Target, a WYL domain-containing protein from the Patescibacteria group (possibly a single domain of it): MNPVLIETIRKAVEARRPISFEYEKEGKVCGERIGNPHVVFAGKTRDGIPRVWIHVVQTGGVSDTLDDFPEWRMFIGEFIRNVVVLEDERQFEVFDGYNPDSHIYTGTEILAKI

Starting minibinder, 91 residues: QKKKKFKKLRKELKEAIKEFEKLSGIKFDDQFYLQLPKKEKEMEKIQIIKDLFEEAIEELIELKKQGASDEELQEFINDILSEIPFYVFPQ

Structure prediction before any mutation:
Amino acid sequence: MNPVLIETIRKAVEARRPISFEYEKEGKVCGERIGNPHVVFAGKTRDGIPRVWIHVVQTGGVSDTLDDFPEWRMFIGEFIRNVVVLEDERQFEVFDGYNPDSHIYTGTEILAKI
Amino acid sequence: QKKKKFKKLRKELKEAIKEFEKLSGIKFDDQFYLQLPKKEKEMEKIQIIKDLFEEAIEELIELKKQGASDEELQEFINDILSEIPFYVFPQ
């Protein structure tokens, strides 16, 4: 896990700034993704493997499974590469229906949230 | 027909989630339900998620029959909830 990368995303969440990143996971399309990070949280898989998750509203870029954006996507921090905070972009608006107390995050450690 | 099987599978997934909510006391919000896979090309993922909840339901019932404490039940529930992002949501 890259703590510098995670801290970069945490700050983007707190500042409500969009990010550009790549996602390098076996079986996933390569290329740039653009999105609005809402939550960074840590947990464990069923086998006890620690994971950091980043809950992003993807607004652009590549995707394996989607025809339209914006859409919620969940990324594993270990596979995120080349994060750039888009400081010149406007603050993003919190996505409609976002619930910071959602059971999506239950049983986890919240590292940053809007 | 593949379309008919897809619609049945989606219904079964929602029923499994509702049964888990009943047994666990968890109430998932609209954000959770909106993010579930819902396209025919995602049938395999829907099946995996359904199996996750059905296995959790069976274990939860067994733990209750064995007299597991509320704390033990809550630990199991939390373990299942921590797996949801790994299997459920698109990346």

The site on the target combines strands bearing Phe41, Arg51, Trp53, His55 and Trp72 through Ile76, a short helix from His103 to Tyr105, and surrounding loops. Every structure and binding outcome here is computed, not measured. At the outset, the model cannot place the binder with any certainty.

## Design 1: Pro90Gln

Pro90 sits in the binder's tail, with no reliable contacts. Does Pro90Gln do anything to binding?

Result: Not really, it is predicted to be neutral. The binder's placement stays uncertain, so we learn little about this position.

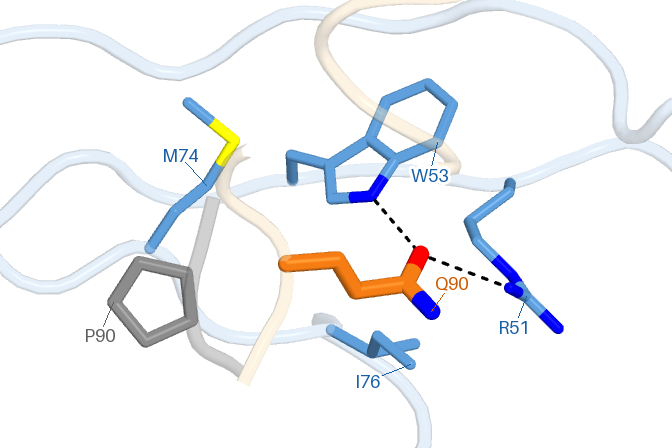
Pro90Gln near target Arg51, Trp53, Met74 and Ile76, with the old binder overlaid on the new pose, the old side chain gray, the new one orange and target residues blue. Only one of the repeated predictions is pictured each time, with dashes for its possible hydrogen bonds; the description keeps to bonds found in a majority of the models.

## Design 2: Lys39Met

Lys39, in a binder loop, also has no dependable partner. Does Lys39Met give the target a stronger partner than the best design so far?

Result: No, an equivalent one in the prediction. Trading the charge for a greasy side chain leaves the pose unresolved, and the starting design stays.

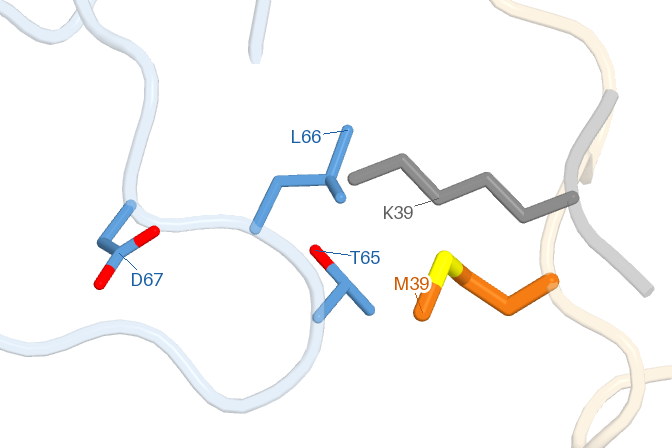
Lys39Met near target Thr65, Leu66 and Asp67.

## Design 3: Gln91Glu

Gln91 is the binder's last residue, with no contacts we can trust. Up, down or flat: how does Gln91Glu affect binding?

Result: Up, by prediction, and the swap is kept. A pose emerges in which Glu91 forms salt bridges with target Lys25 and Lys28 and hydrogen bonds with Tyr23 and, through backbone, Arg73. The added negative charge probably helps anchor the tail in this basic patch.

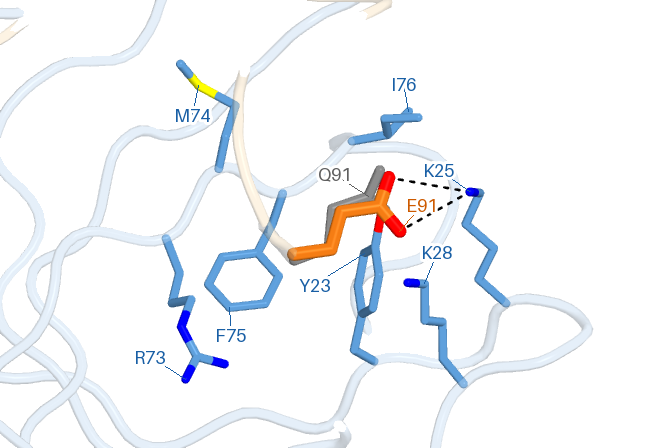
Gln91Glu among target Tyr23, Lys25, Lys28 and Arg73.

## Design 4: Glu83Asp

Glu83, in the binder's fourth helix, lies against target Arg46 and forms a salt bridge with it. Does Glu83Asp change binding at all?

Result: Not really, the prediction is about level, and Glu83 stays. The shorter Asp hardly reaches Arg46, which suggests that this bridge contributes little.

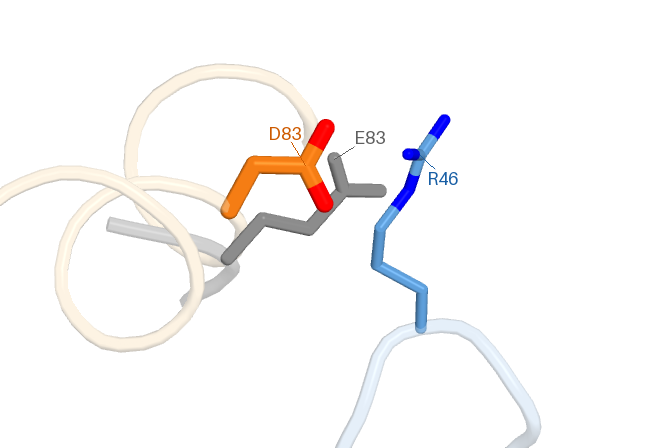
Glu83Asp beside target Arg46.

## Design 5: Ser82Val/Pro85Val

In the same helix, Ser82 grazes target Thr106 and Gly107, while Pro85 rests on Phe41 and Trp53. Does Ser82Val/Pro85Val make a stronger partner?

Result: Yes, a far stronger one is predicted, and both swaps are kept. Val82 meets target Trp53, and Val85 lies against Met74 and Ile104. Valines plausibly suit this hydrophobic surface, and removing a proline may steady the helix. Contacts also shift elsewhere, and neither swap can be credited alone.

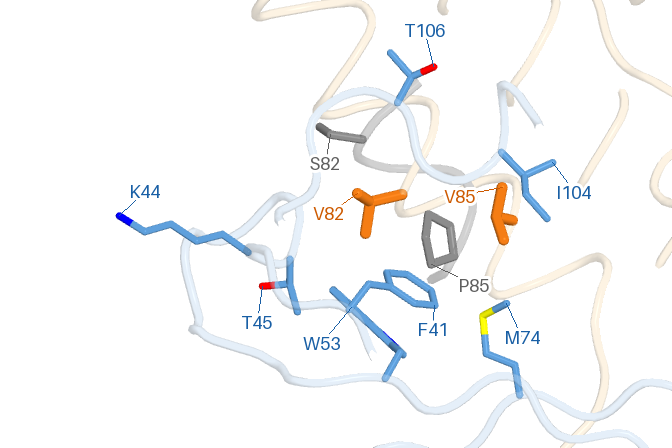
Ser82Val/Pro85Val near target Phe41, Trp53, Met74, Ile104 and Thr106.

## Design 6: Pro90Leu

The binder's Pro90 now touches target Arg73 and makes a backbone hydrogen bond with Met74. Up, down or flat for Pro90Leu?

Result: Down, and steeply, in the prediction. The model no longer settles on a pose. Leucine may be too bulky for a tail lying this close to the target's strand.

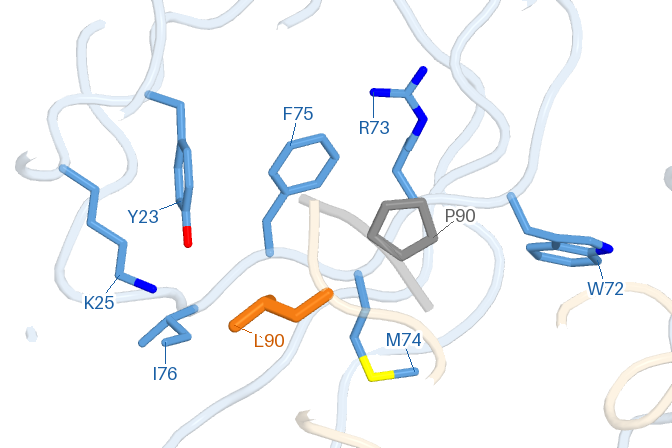
Pro90Leu overlaid on the earlier design's pose, near target Arg73, Met74 and Ile76.

## Design 7: Phe89Leu

Phe89, in the binder's fourth helix, nestles among target His55, Trp72, Met74 and Ile104. Does Phe89Leu do anything to binding?

Result: Yes, it is predicted to weaken it greatly. Leu89 keeps the other partners but loses Trp72, and contacts rearrange elsewhere. The broad aromatic ring probably fills this spot better than leucine can.

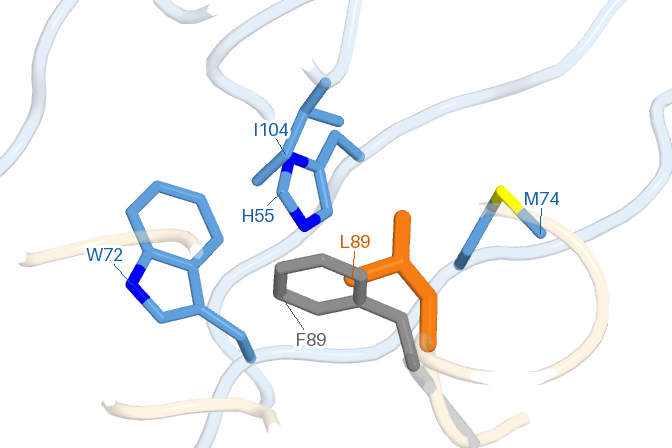
Phe89Leu among target His55, Trp72, Met74 and Ile104.

## Design 8: Glu91Tyr

The binder's Glu91 pairs with target Lys25 and Lys28 and hydrogen bonds to Tyr23 and Arg73. Would Glu91Tyr give the target a stronger partner?

Result: No, an equivalent one as modelled, so Glu91 stays. The pose shifts, with Tyr91 lying against target Tyr23 and Phe75 and hydrogen bonding to Arg33, Asp64 and Arg73. These contacts seem to offset the lost salt bridges, so charge is not the only option here.

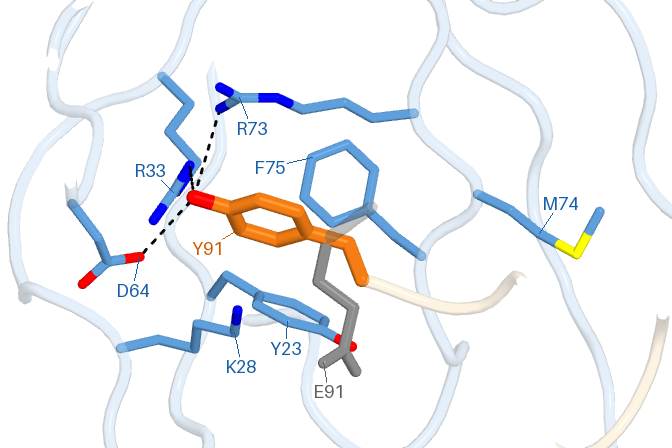
Glu91Tyr among target Tyr23, Arg33, Asp64, Arg73 and Phe75.

## Design 9: Asp29Thr

Asp29, in the loop before the binder's second helix, hydrogen bonds to target Asn99 and Ser102. Is binding up, down or flat with Asp29Thr?

Result: Far down, by prediction, with no dependable pose left. Threonine is polar, but its branched, neutral side chain probably cannot reproduce the carboxylate's hydrogen bonds.

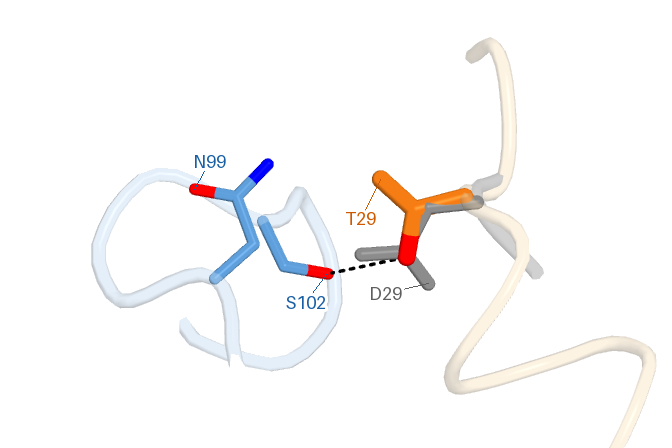
Asp29Thr beside target Asn99 and Ser102.

## Design 10: Asp29Lys

Starting again from Asp29 and its bonds to target Asn99 and Ser102, does Asp29Lys affect binding?

Result: Yes, predicted binding is much weaker, and the pose again becomes uncertain. Lysine's long, positive side chain cannot accept hydrogen bonds, which may be what this target loop needs.

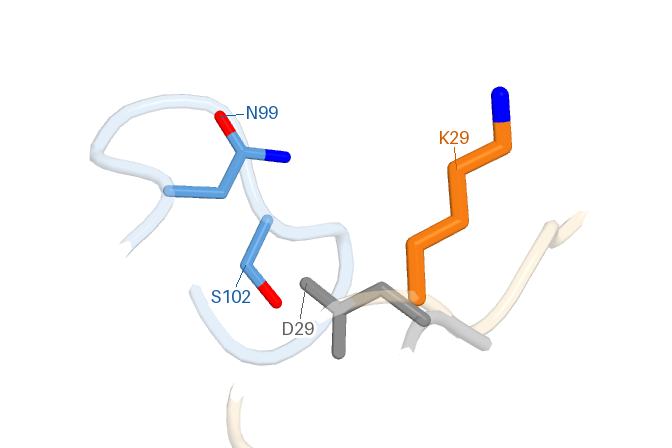
Asp29Lys beside target Asn99 and Ser102.

## Design 11: Glu91Arg

Back at the binder's tip, Glu91 still bridges to target Lys25 and Lys28. Does Glu91Arg make a stronger partner than the best design so far?

Result: No, a far weaker one is predicted. In a shifted pose, Arg91 finds salt bridges with target Asp67 and Glu71, but gives up those to the lysines and sits near the like-charged Arg73. Positive charge seems a poor fit here, even with new partners.

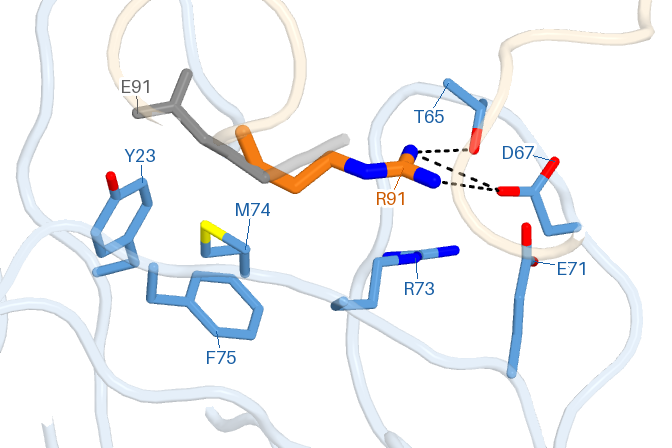
Glu91Arg near target Tyr23, Asp67, Glu71 and Arg73.

## Design 12: Phe86Asp

Phe86, in the binder's fourth helix, leans on target Ile76. Up, down or flat: what does Phe86Asp do?

Result: Up, in the prediction, and the swap is kept. Asp86 forms a salt bridge with target Arg51 and a hydrogen bond with Trp53, while binder Gln35 gains a bond to target His55. These well-matched polar contacts appear to be worth more than the ring's hydrophobic one.

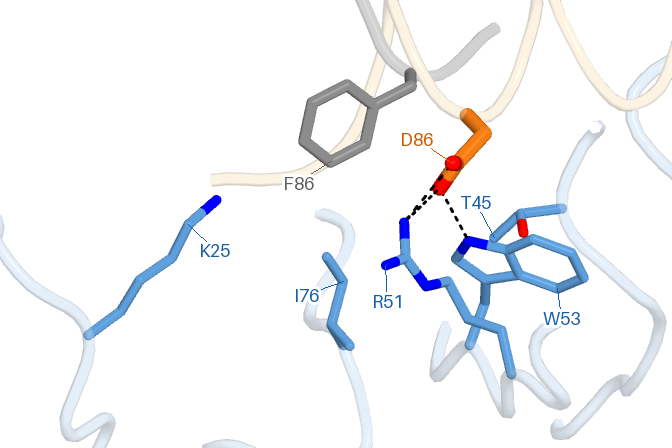
Phe86Asp near target Arg51, Trp53 and Ile76.

## Design 13: Pro90Ser

In the updated binder, Pro90 rests against target Met74 and Ile76. Does Pro90Ser do anything to binding?

Result: Yes, it is predicted to strengthen it, and Ser90 is kept. Serine touches only Ile76, but farther away binder Asp29 gains a hydrogen bond to the backbone of target His103. A small, flexible residue may let the binder settle better, which would fit leucine's poor showing. The earlier glutamine, tried without a settled pose, says little either way.

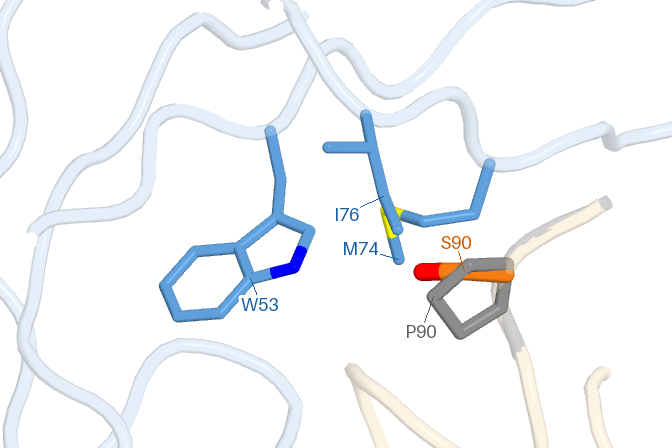
Pro90Ser near target Trp53, Met74 and Ile76.

## Design 14: Leu36Ile

Leu36, in a binder loop, makes no lasting contact with the target. Does Leu36Ile yield a stronger partner?

Result: Yes, a stronger one as computed, and it is carried forward. Ile36 makes no lasting contact either. Binder Asp29 and Phe32 gain contacts with target His103, while Phe89 loses Met74. The effect is presumably indirect, and the contacts do not reveal its cause.

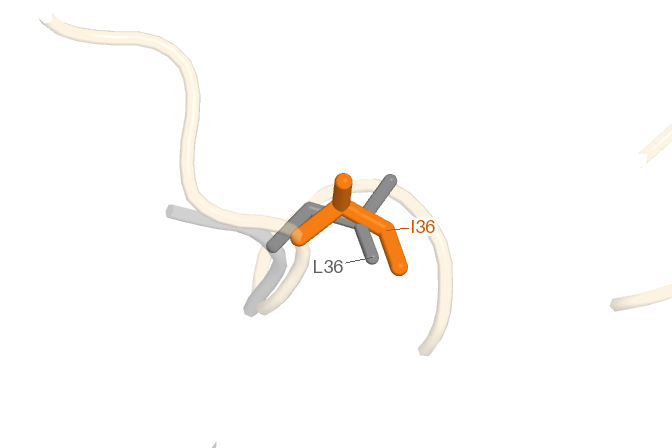
Leu36Ile, with no target residue close enough to be drawn.

## Design 15: Ser90Ile/Glu91Trp

The binder's Ser90 touches target Ile76. Glu91 now bridges to Lys28 and Arg73 and makes backbone hydrogen bonds with Tyr23, Lys25 and Met74. Up, down or flat for Ser90Ile/Glu91Trp?

Result: Sharply down, by prediction. Ile90 adds contacts with target Trp53 and Met74, but Trp91 only brushes Lys28, and binder Asp29 loses its bonds to target His103. Losing the tail's polar anchor is a likely cause, though the blame cannot be split between the swaps.

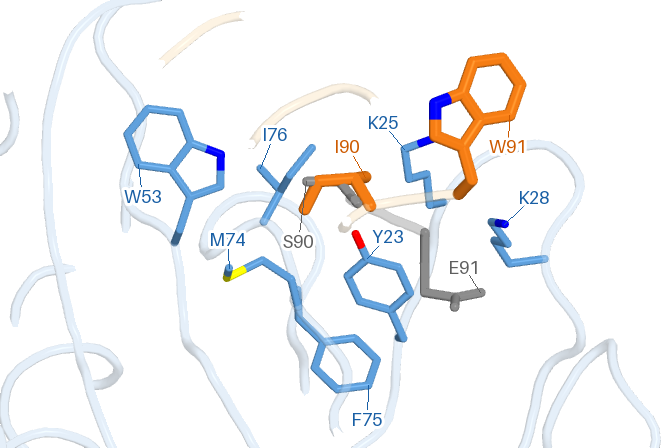
Ser90Ile/Glu91Trp near target Lys28, Trp53, Met74 and Ile76, with the old binder overlaid on the new pose.

## Design 16: Asp79Tyr

Asp79, in the binder's fourth helix, has no steady partner on the target. Does Asp79Tyr change binding at all?

Result: Not really, it is neutral in the prediction, and Asp79 stays. Tyr79 lies along target Arg46 and hydrogen bonds to it, while binder Asp86 loses some contact with target Arg51. As in design 4, Arg46 seems to matter little.

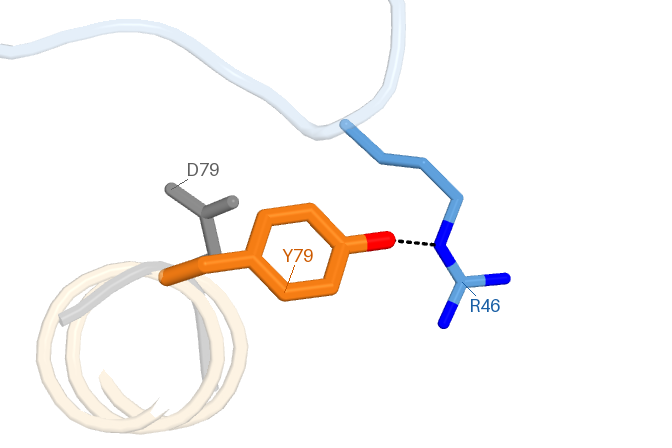
Asp79Tyr beside target Arg46.

## Design 17: Asp29Ser

The binder's Asp29 now hydrogen bonds to target Asn99, Ser102 and His103, including the His103 backbone. Does Asp29Ser give the target a stronger partner?

Result: No, a weaker one is predicted. Of those bonds, Ser29 keeps only the one to Ser102. A small hydroxyl apparently does part of the carboxylate's job, but cannot hold the whole network.

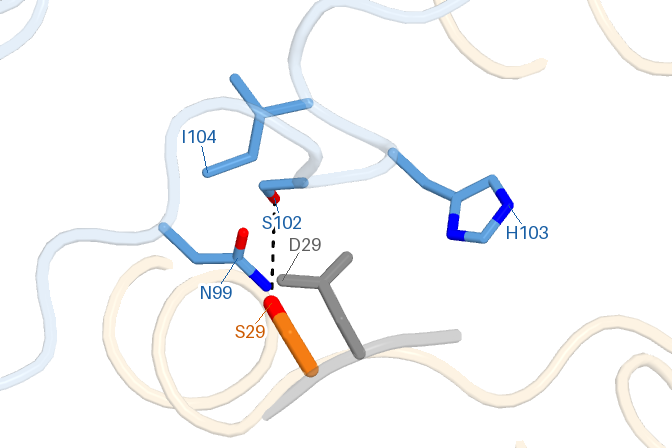
Asp29Ser near target Asn99, Ser102 and His103.

## Design 18: Lys41Arg

Lys41, in a binder loop, just skims target Thr65. Is binding up, down or flat with Lys41Arg?

Result: Flat, as modelled, so Lys41 stays. Arg41 rests on Thr65 and forms a salt bridge with target Asp67, while binder Asp29 loses a bond to target His103. The gain and loss may cancel.

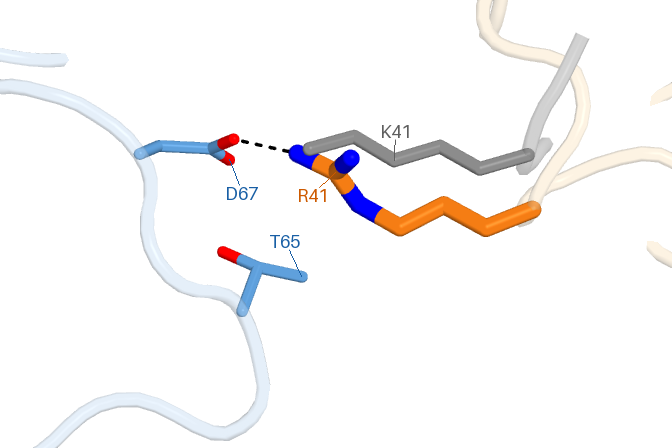
Lys41Arg beside target Thr65 and Asp67.

## The overall best

Design 14 is the best, combining Leu36Ile/Ser82Val/Pro85Val/Phe86Asp/Pro90Ser/Gln91Glu. It is predicted to bind far better than the start, with a confidently modelled interface.

Final sequence: QKKKKFKKLRKELKEAIKEFEKLSGIKFDDQFYLQIPKKEKEMEKIQIIKDLFEEAIEELIELKKQGASDEELQEFINDILVEIVDYVFSE

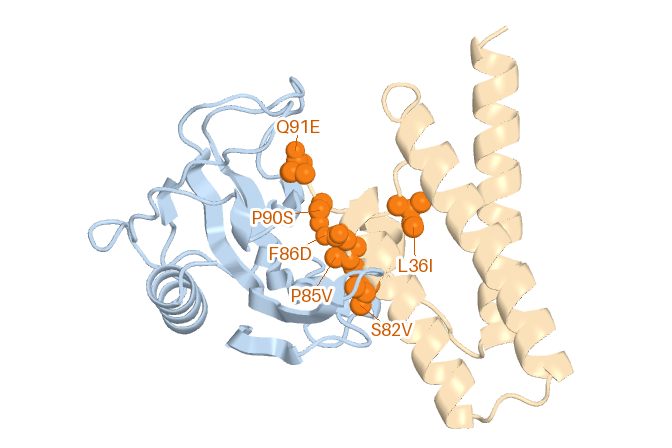
The final complex, with the target pale blue, the binder pale orange and the side chains that differ from the start as orange spheres.

## What this target wants

The predictions favor a hydrophobic center held in place by acidic anchors. In the center, the binder's Val82 and Val85, tested only as a pair, cover target Trp53, with Val85 also reaching Phe41, Met74 and Ile104. Binder Phe28, Gln31, Phe32 and Gln35, never varied, line the region around target His103 and Ile104. Phenylalanine is strongly favored over leucine at binder position 89, although it is not among the final model's steady contacts.

The anchors are binder Asp29 for target Asn99, Ser102 and His103, Asp86 for target Arg51 and Trp53, and Glu91 for the basic patch around target Lys28 and Arg73. Tyrosine does about as well at 91. The predictions also favor a small serine at binder position 90 and, for unclear reasons, isoleucine at 36.

They argue against threonine, lysine or serine at binder position 29, leucine at 90, arginine at 91, and the bulky Ile90/Trp91 pair. Extra contacts with target Arg46 or Asp67 bring no predicted gain.